Nanobody variants against a Pseudomonadota phosphohydrolase

Target, a phosphohydrolase from Pseudomonadota: MLELITPTQNILPSFAERLEIFRHQAAGLACIRRWNGACEVTVAQHCVQACDLASSQAAGYALIHDIEEFDTGDIITPVKNTLRRLGVWQRFETEIVLPIRRHFTLLAGLDWPWPQAVLHEVHEIDQRLKATEYRDCVDPSLVRLSAGDLAKPFDEYMLPWSATKAERVFMDRARRVLPALGGCDAG

Starting nanobody, numbered sequentially along its chain: QVQLVETGGGLVQPGGSLRLSCTASGFTFGDYSMNWVRQAPGKGLEWLSRIFGEGGFIKYADSVKGRFTISRDNAKNTLYLQMNSLQPDDTAVYFCARGEEPGGGYGDDLASWGQGTQVTVSS

Here is the predicted structure of the unmutated complex.
Amino acid sequence: MLELITPTQNILPSFAERLEIFRHQAAGLACIRRWNGACEVTVAQHCVQACDLASSQAAGYALIHDIEEFDTGDIITPVKNTLRRLGVWQRFETEIVLPIRRHFTLLAGLDWPWPQAVLHEVHEIDQRLKATEYRDCVDPSLVRLSAGDLAKPFDEYMLPWSATKAERVFMDRARRVLPALGGCDAG
Amino acid sequence: QVQLVETGGGLVQPGGSLRLSCTASGFTFGDYSMNWVRQAPGKGLEWLSRIFGEGGFIKYADSVKGRFTISRDNAKNTLYLQMNSLQPDDTAVYFCARGEEPGGGYGDDLASWGQGTQVTVSS
């Protein structure tokens, strides 16, 4: 069984250590394609775009909202729905997803649990980005499972970034919106 | 101080092309969405296009879709508008404008404007 990477020490990470932790996460998220590889958009780009669409209150949370996918990969909605029907999704979320989210939320200098308004805003943005990715960037010949009912996509047309650009921009945004990395917009 | 300076306007015949530039200073260019807006003689402002801070998210007004292309070069702090198949109705002062907030969010207001550059399409 793989073990999650978590701090095992009582010492809180320094600023430089937090920066390196987030750089490591950004590099990994930039290597994970959305839609189980059917989309050229990476998880890192998706997170940056969510950040840029969010209000100032939610921007930092939007940037990290899929950070656990470094460890889990991109789990597409039809798979999640099957796990829900099998009665195991809530336990997976509680035991894997939320502990990782909490860990990075606290490392980022953000509040845990997430404020309800932030949860709702990030969820809406995420659903609309998913629909926009499907319209503009997914090769439908590579999608074997139904996409399901998608939210209304954004009016903007989406263009994918390289992994290298996605990683760099993720870190640029992290430095702007995450309080623990010196962010001044996370007011 | 935020400054936006448009260049590249001029006189062109119908069917011709122009490329406008907007040079930005006084802010972190890649953090903000950028926009093109025009004002024809005796008319109000018409929003034309928006590009998010690092590209990758772009919208056009229906009036210019397929003819105009927005782009940005963040290393040069410069926004571009490539205008093809120009018609007399495209005659206007063209402005670049920055979004009010970093990131931009959809529906963000335009806060900082350039002085504009004149484009005249005349047969």
């Amino acid at each position: 069984m793989l073990e999650l990477i978590t701090p095992t020490q009582n010492i809180l990470p320094s600023f430089a250590e937090r920066l390196e932790i987030f750089r490591h996460q950004a590099a990994g998220l930039a290597c994970i394609r959305r839609w189980n590889g059917a989309c050229e958009v990476t998880v890192a780009q998706h997170c940056v775009q969510a950040c840029d669409l969010a209000s100032s209150q939610a921007a930092g949370y939007a940037l990290i909202h899929d950070i656990e996918e470094f460890d889990t990969g991109d789990i597409i909605t039809p798979v999640k729905n099957t796990l829900r029907r099998l009665g195991v999704w809530q336990r997976f979320e509680t035991e894997i997803v939320l502990p990782i989210r909490r860990h990075f939320t606290l490392l980022a200098g953000l509040d845990w649990p997430w404020p309800q308004a932030v949860l709702h805003e990030v969820h809406e943005i995420d659903q609309r980005l998913k629909a926009t990715e499907y319209r503009d960037c997914v090769d439908p010949s590579l999608v074997r499972l139904s996409a399901g009912d998608l939210a209304k996509p954004f009016d903007e047309y989406m263009l994918p970034w390289s992994a290298t650009k996605a990683e760099r921009v993720f870190m640029d945004r992290a430095r702007r919106v995450l309080p623990a990395l010196g962010g001044c917009d996370a007011g | 101080q935020v400054q936006l300076v448009e260049t590249g306007g001029g006189l062109v015949q119908p069917g011709g092309s122009l490329r406008l530039s907007c040079t930005a200073s006084g802010f972190t260019f890649g953090d903000y969405s950028m926009n093109w807006v025009r004002q024809a003689p005796g008319k109000g402002l018409e929003w034309l296009s928006r590009i998010f801070g690092e590209g990758g998210f772009i919208k056009y007004a229906d009036s210019v879709k397929g003819r105009f292309t927005i782009s940005r070069d963040n290393a040069k702090n410069t926004l571009y508008l490539q205008m093809n198949s120009l018609q007399p109705d495209d005659t206007a002062v063209y402005f670049c404008a920055r979004g009010e907030e970093p990131g931009g969010g959809y529906g963000d207001d335009l806060a900082s404007w350039g002085q504009g550059t004149q484009v005249t399409v005349s047969s």

All structures and binding effects described here were computed rather than measured.

1. G55D, in the binder's CDR2, was predicted to be very harmful, so the starting design remained the reference, the best so far. Glycine had only grazed target W161, and with aspartate the binder could not be placed reliably. The loop may need glycine's small size or backbone freedom.

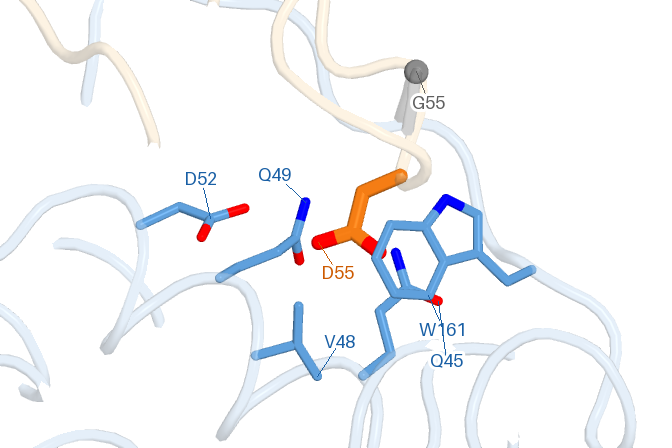
G55D laid onto the earlier pose near target Q49 and W161, with the old side chain gray, the new one orange and target residues blue. The close-ups each come from a single predicted structure, whose polar contacts are dashed; the text follows the consensus of the predictions, so the two can differ.

2. F52I was expected to hurt badly. This CDR2 phenylalanine had rested against target D52, L53 and E156, whereas the candidate had no trustworthy pose. A smaller, branched side chain probably could not cover the same surface as the flat ring.

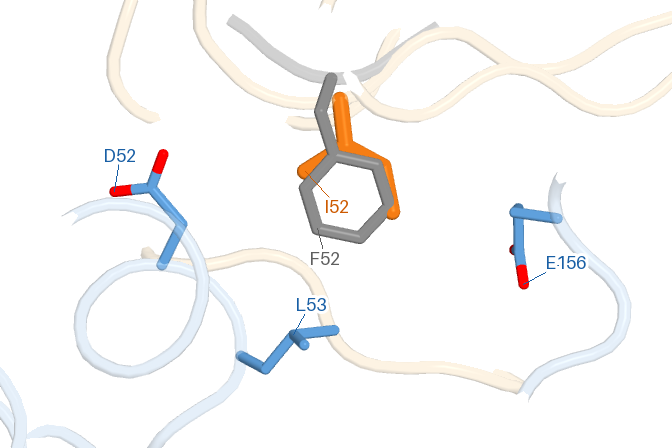
F52I beside target D52, L53 and E156.

3. D31E, in CDR1, was predicted to be harmless but no improvement, and was not kept. Aspartate had formed salt bridges with target R173 and R176, while the longer glutamate paired only with R176. Keeping the negative charge apparently sufficed.

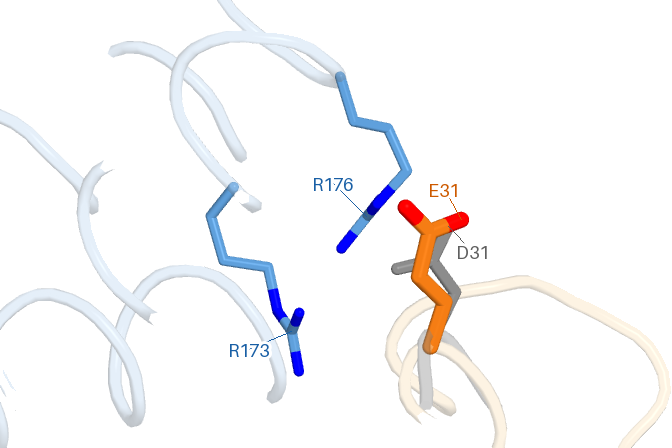
D31E with target R173 and R176.

4. I58T was predicted to be strongly harmful. Isoleucine had joined CDR2 to target Y157 through a hydrogen bond between backbones, and threonine left the binding pose uncertain. Either residue could make that bond, so the contact alone did not explain the loss.

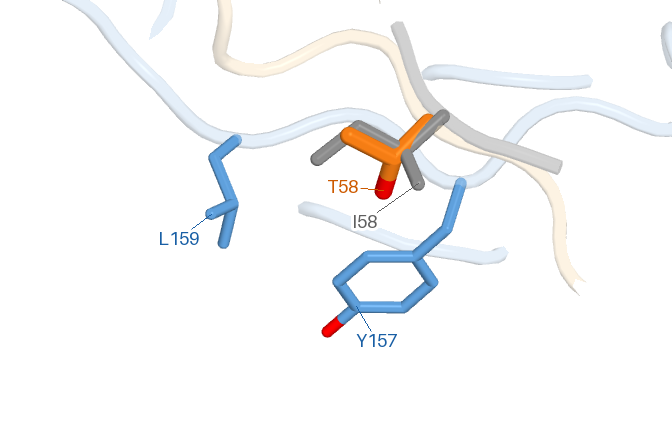
I58T near target Y157 and L159.

5. F57M was expected to help and became the reference. The CDR2 phenylalanine had contacted target L53, L129, T132, F154, E156 and M158. Methionine kept L129, F154 and E156 and added Q49, which lost its hydrogen bond to the backbone of binder G56. A flexible nonpolar chain may have suited this partly hydrophobic patch better than a rigid ring.

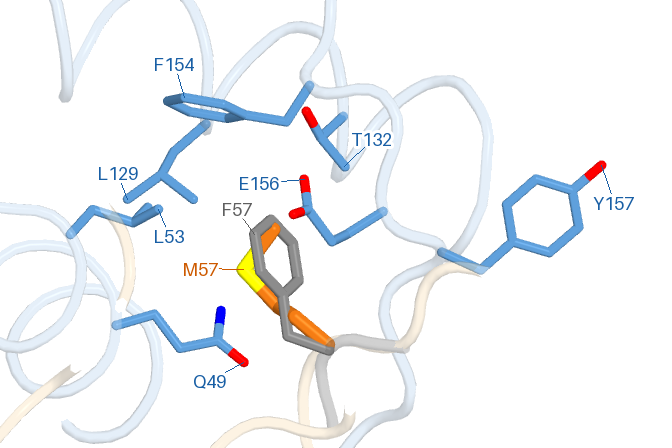
F57M among target Q49, L53, L129, F154 and E156.

6. With G56D, the change was predicted to be very harmful. This CDR2 glycine had bonded backbone to backbone with target L159, but aspartate yielded no dependable complex. Such a close approach probably left little room for a side chain.

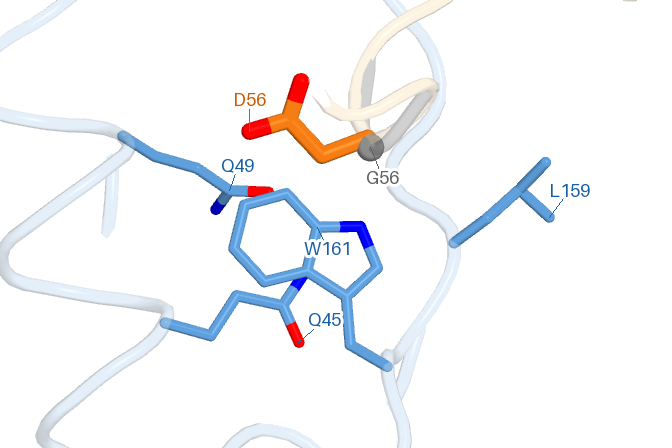
G56D laid onto the earlier pose beside target Q49, L159 and W161.

7. E54Q was expected to hurt severely. Glutamine preserved this CDR2 position's backbone hydrogen bonds to target W161 and K165, but gave up the salt bridges with K165 and R168. Binder G30 and P102 also lost their contacts with target R173 and R176, respectively. Glutamate's attraction to the basic residues seemed to outweigh any repulsion from nearby target D172.

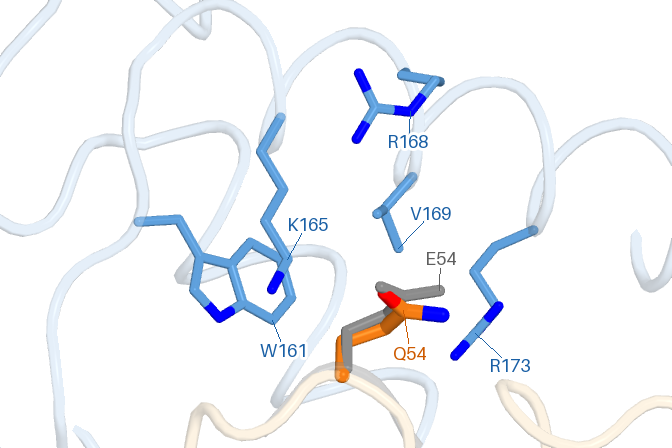
E54Q with target W161, K165, R168 and V169.

8. Y106Q, in CDR3, was predicted to be helpful and joined F57M in the reference. Tyrosine had lain against target L53, while glutamine settled against F154. A slimmer polar side chain may have fitted more easily, though the switch of partners alone did not explain the gain.

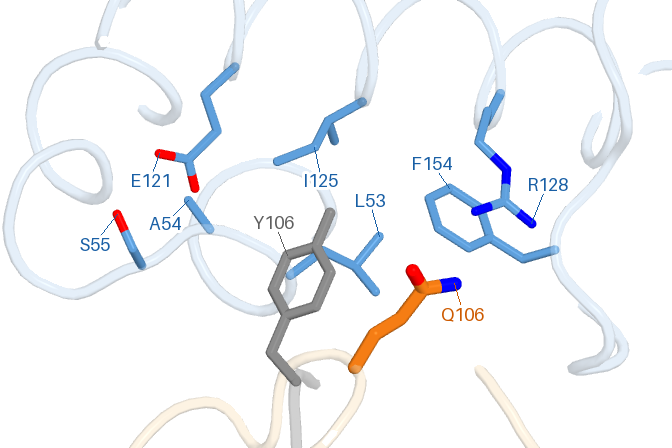
Y106Q near target L53, I125, R128 and F154.

9. G103A was expected to hurt a great deal. Like glycine, alanine at this CDR3 position only brushed target D52 and R176. Elsewhere, binder G30 lost its backbone hydrogen bond to target R173, and binder E54 no longer sat close to target D172. The added methyl group may have altered the loop and shifted the binder.

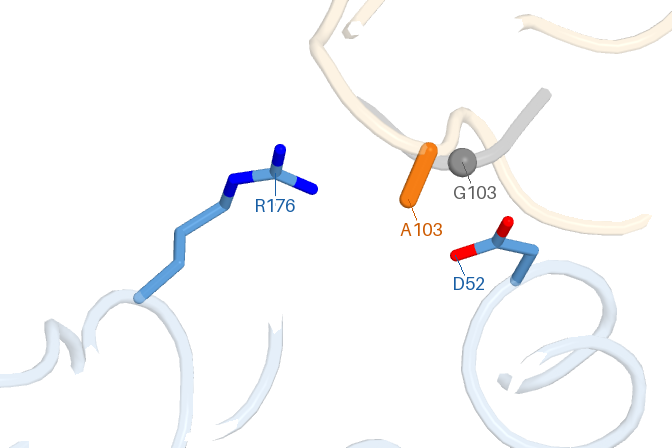
G103A beside target D52 and R176.

10. The charge reversal D31K was predicted to be highly harmful. Salt bridges with target R173 and R176 gave way to a lysine lying against the equally positive R176. Binder P102 and G105 also lost their target contacts. Together with the tolerated D31E, this suggested that the arginines favored an acidic partner.

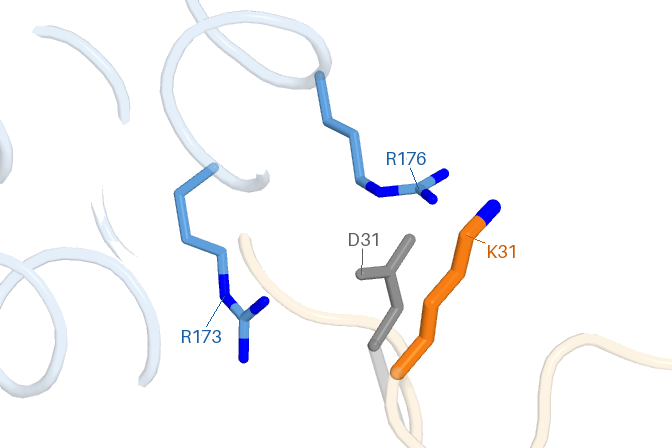
D31K with target R173 and R176.

11. G103N was expected to hurt, though less than alanine had. Asparagine made a hydrogen bond to target R176, which glycine had hardly reached. That bond may have repaid part of the cost of putting a side chain here.

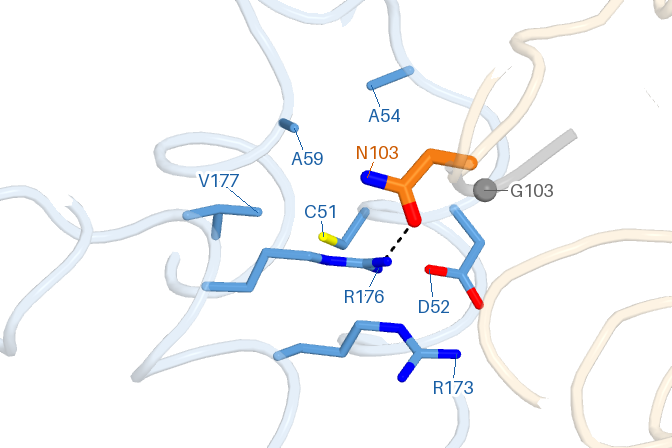
G103N near target D52, R173 and R176.

12. G55Y was predicted to be severely harmful. Glycine had skimmed target L159 and W161, and the tyrosine candidate could not be positioned with confidence. Since an acid and an aromatic ring fared alike, losing glycine itself was the likely problem.

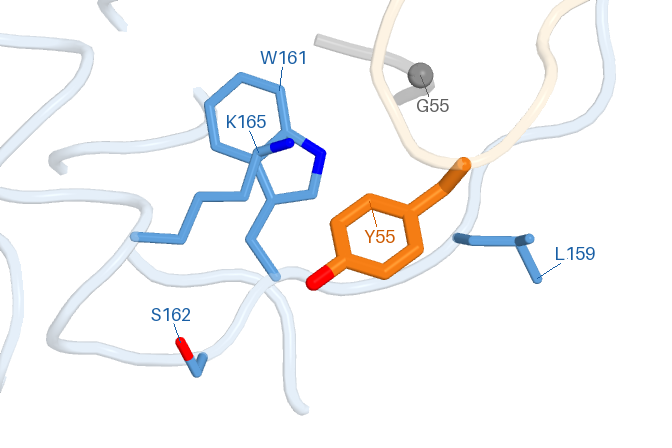
G55Y with target L159, W161, S162 and K165.

13. In CDR3, G104L was expected to hurt badly. Glycine had lightly touched target D52, but leucine found no lasting partner. Binder G30 and D31 lost their bonds to target R173, and binder F52 parted from target D52, suggesting a disturbance well beyond the mutation.

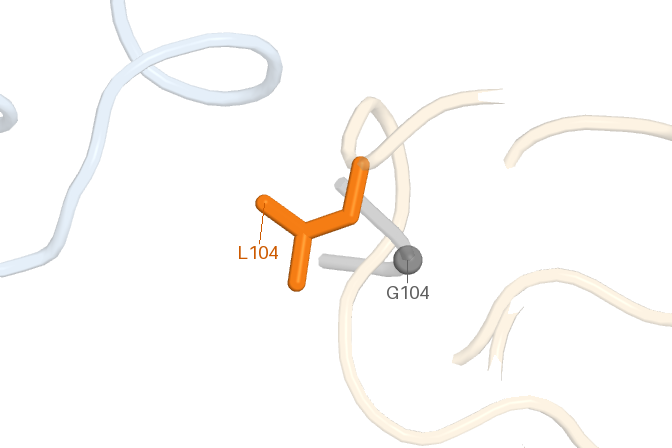
G104L with the old binder laid onto the new pose and no target residue close enough to draw.

14. R50K was predicted to be harmless, with no clear gain, so the reference kept arginine. Both side chains made only glancing contact with target E156. Either positive residue seemed acceptable at this fringe of the CDR2 interface.

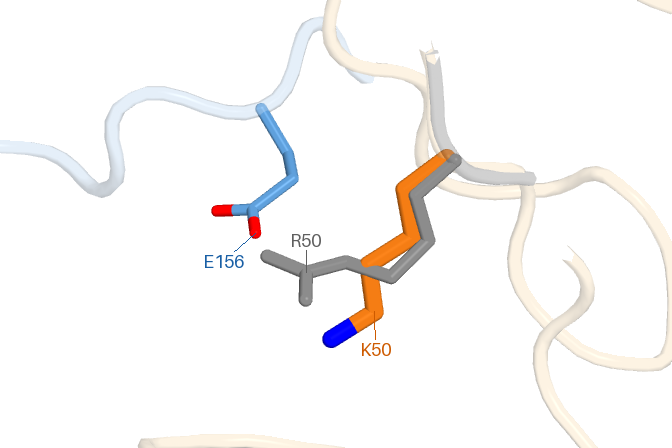
R50K beside target E156.

15. G56A was expected to hurt greatly. Alanine kept the backbone bond with target L159 and added contacts with Q49 and W161, but binder M57 lost its own contact with Q49. Even a methyl group appeared to crowd this spot, consistent with G56D.

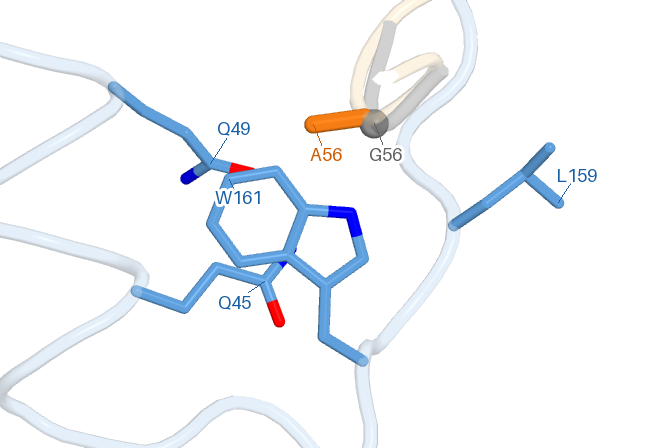
G56A among target Q45, Q49, L159 and W161.

16. G107N was predicted to be helpful and was carried into the reference. Neither glycine nor asparagine held a steady contact with the target, but the neighboring binder Q106 gained a hydrogen bond between its backbone and that of target L53. The benefit was probably indirect, through the shape of CDR3.

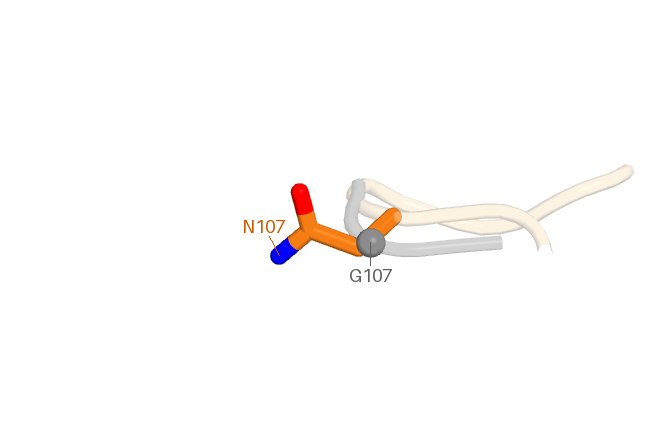
G107N, with no target residue close enough to draw.

17. Q106N was expected to hurt. Glutamine had nestled against target L53 and F154 and made the backbone bond to L53, while asparagine maintained none of these contacts. With the same amide on a chain one carbon shorter, it may have lacked the reach.

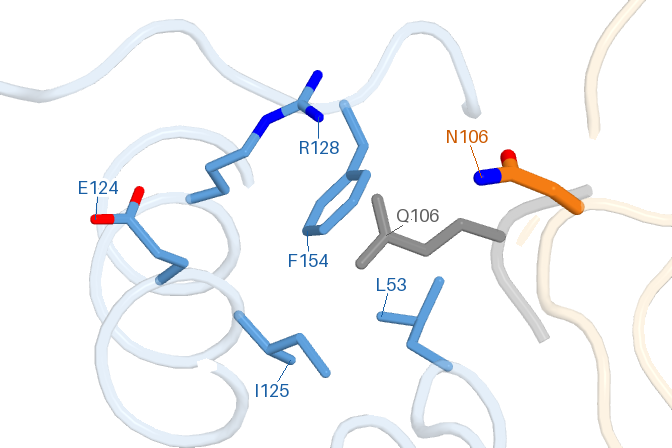
Q106N near target L53, I125, R128 and F154.

18. G105R was predicted to be harmful. Arginine leaned on target L53, and the backbone bond to target D52 passed from binder position 105 to G104. Binder M57 and Q106 both lost contact with L53, including the Q106 backbone bond, so the long side chain seemingly displaced more useful interactions.

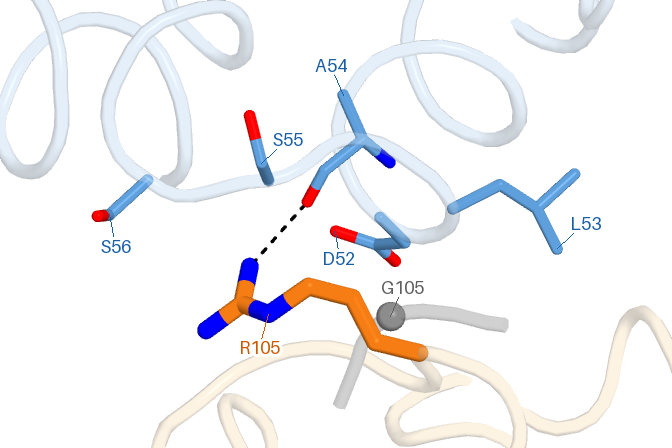
G105R beside target D52, L53 and A54.

The best design was F57M+Y106Q+G107N, a combination expected to help greatly relative to the start, with a confidently modelled interface.

Final nanobody: QVQLVETGGGLVQPGGSLRLSCTASGFTFGDYSMNWVRQAPGKGLEWLSRIFGEGGMIKYADSVKGRFTISRDNAKNTLYLQMNSLQPDDTAVYFCARGEEPGGGQNDDLASWGQGTQVTVSS

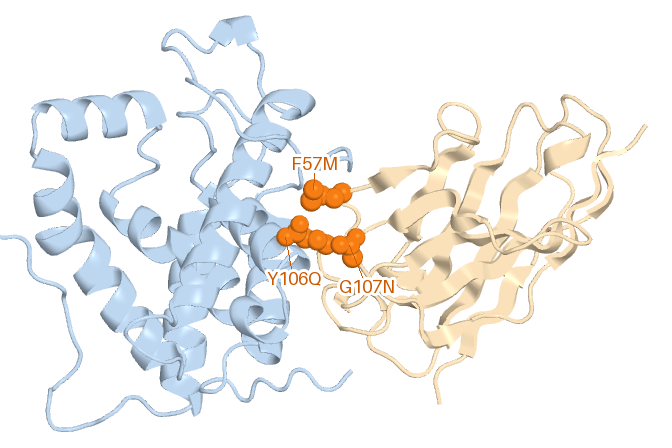
The final complex, with the target pale blue, the binder pale orange and the side chains of F57M+Y106Q+G107N as orange spheres.

Against this target, the predictions favored an interface built around the binder's CDR2. That meant an aromatic F52 against target D52, L53 and E156, a flexible nonpolar M57 beside target L129 and F154, and an acidic E54 near target K165. Binder G56 and I58 paired with the backbone of target L159 and Y157, and isoleucine was much preferred to threonine at 58. Binder K59 formed a salt bridge with target D155, though it was never varied.

In the other binder loops, the predictions favored an acid at 31, facing target R173 and R176, glutamine at 106 against target L53 and F154, and asparagine at 107, apparently to support the loop. They argued against reversing the charge at 31, neutralizing it at 54, or replacing the glycines at 55, 56 and 103 to 105. Every side chain tried at those glycines was expected to hurt, even when it made a new contact.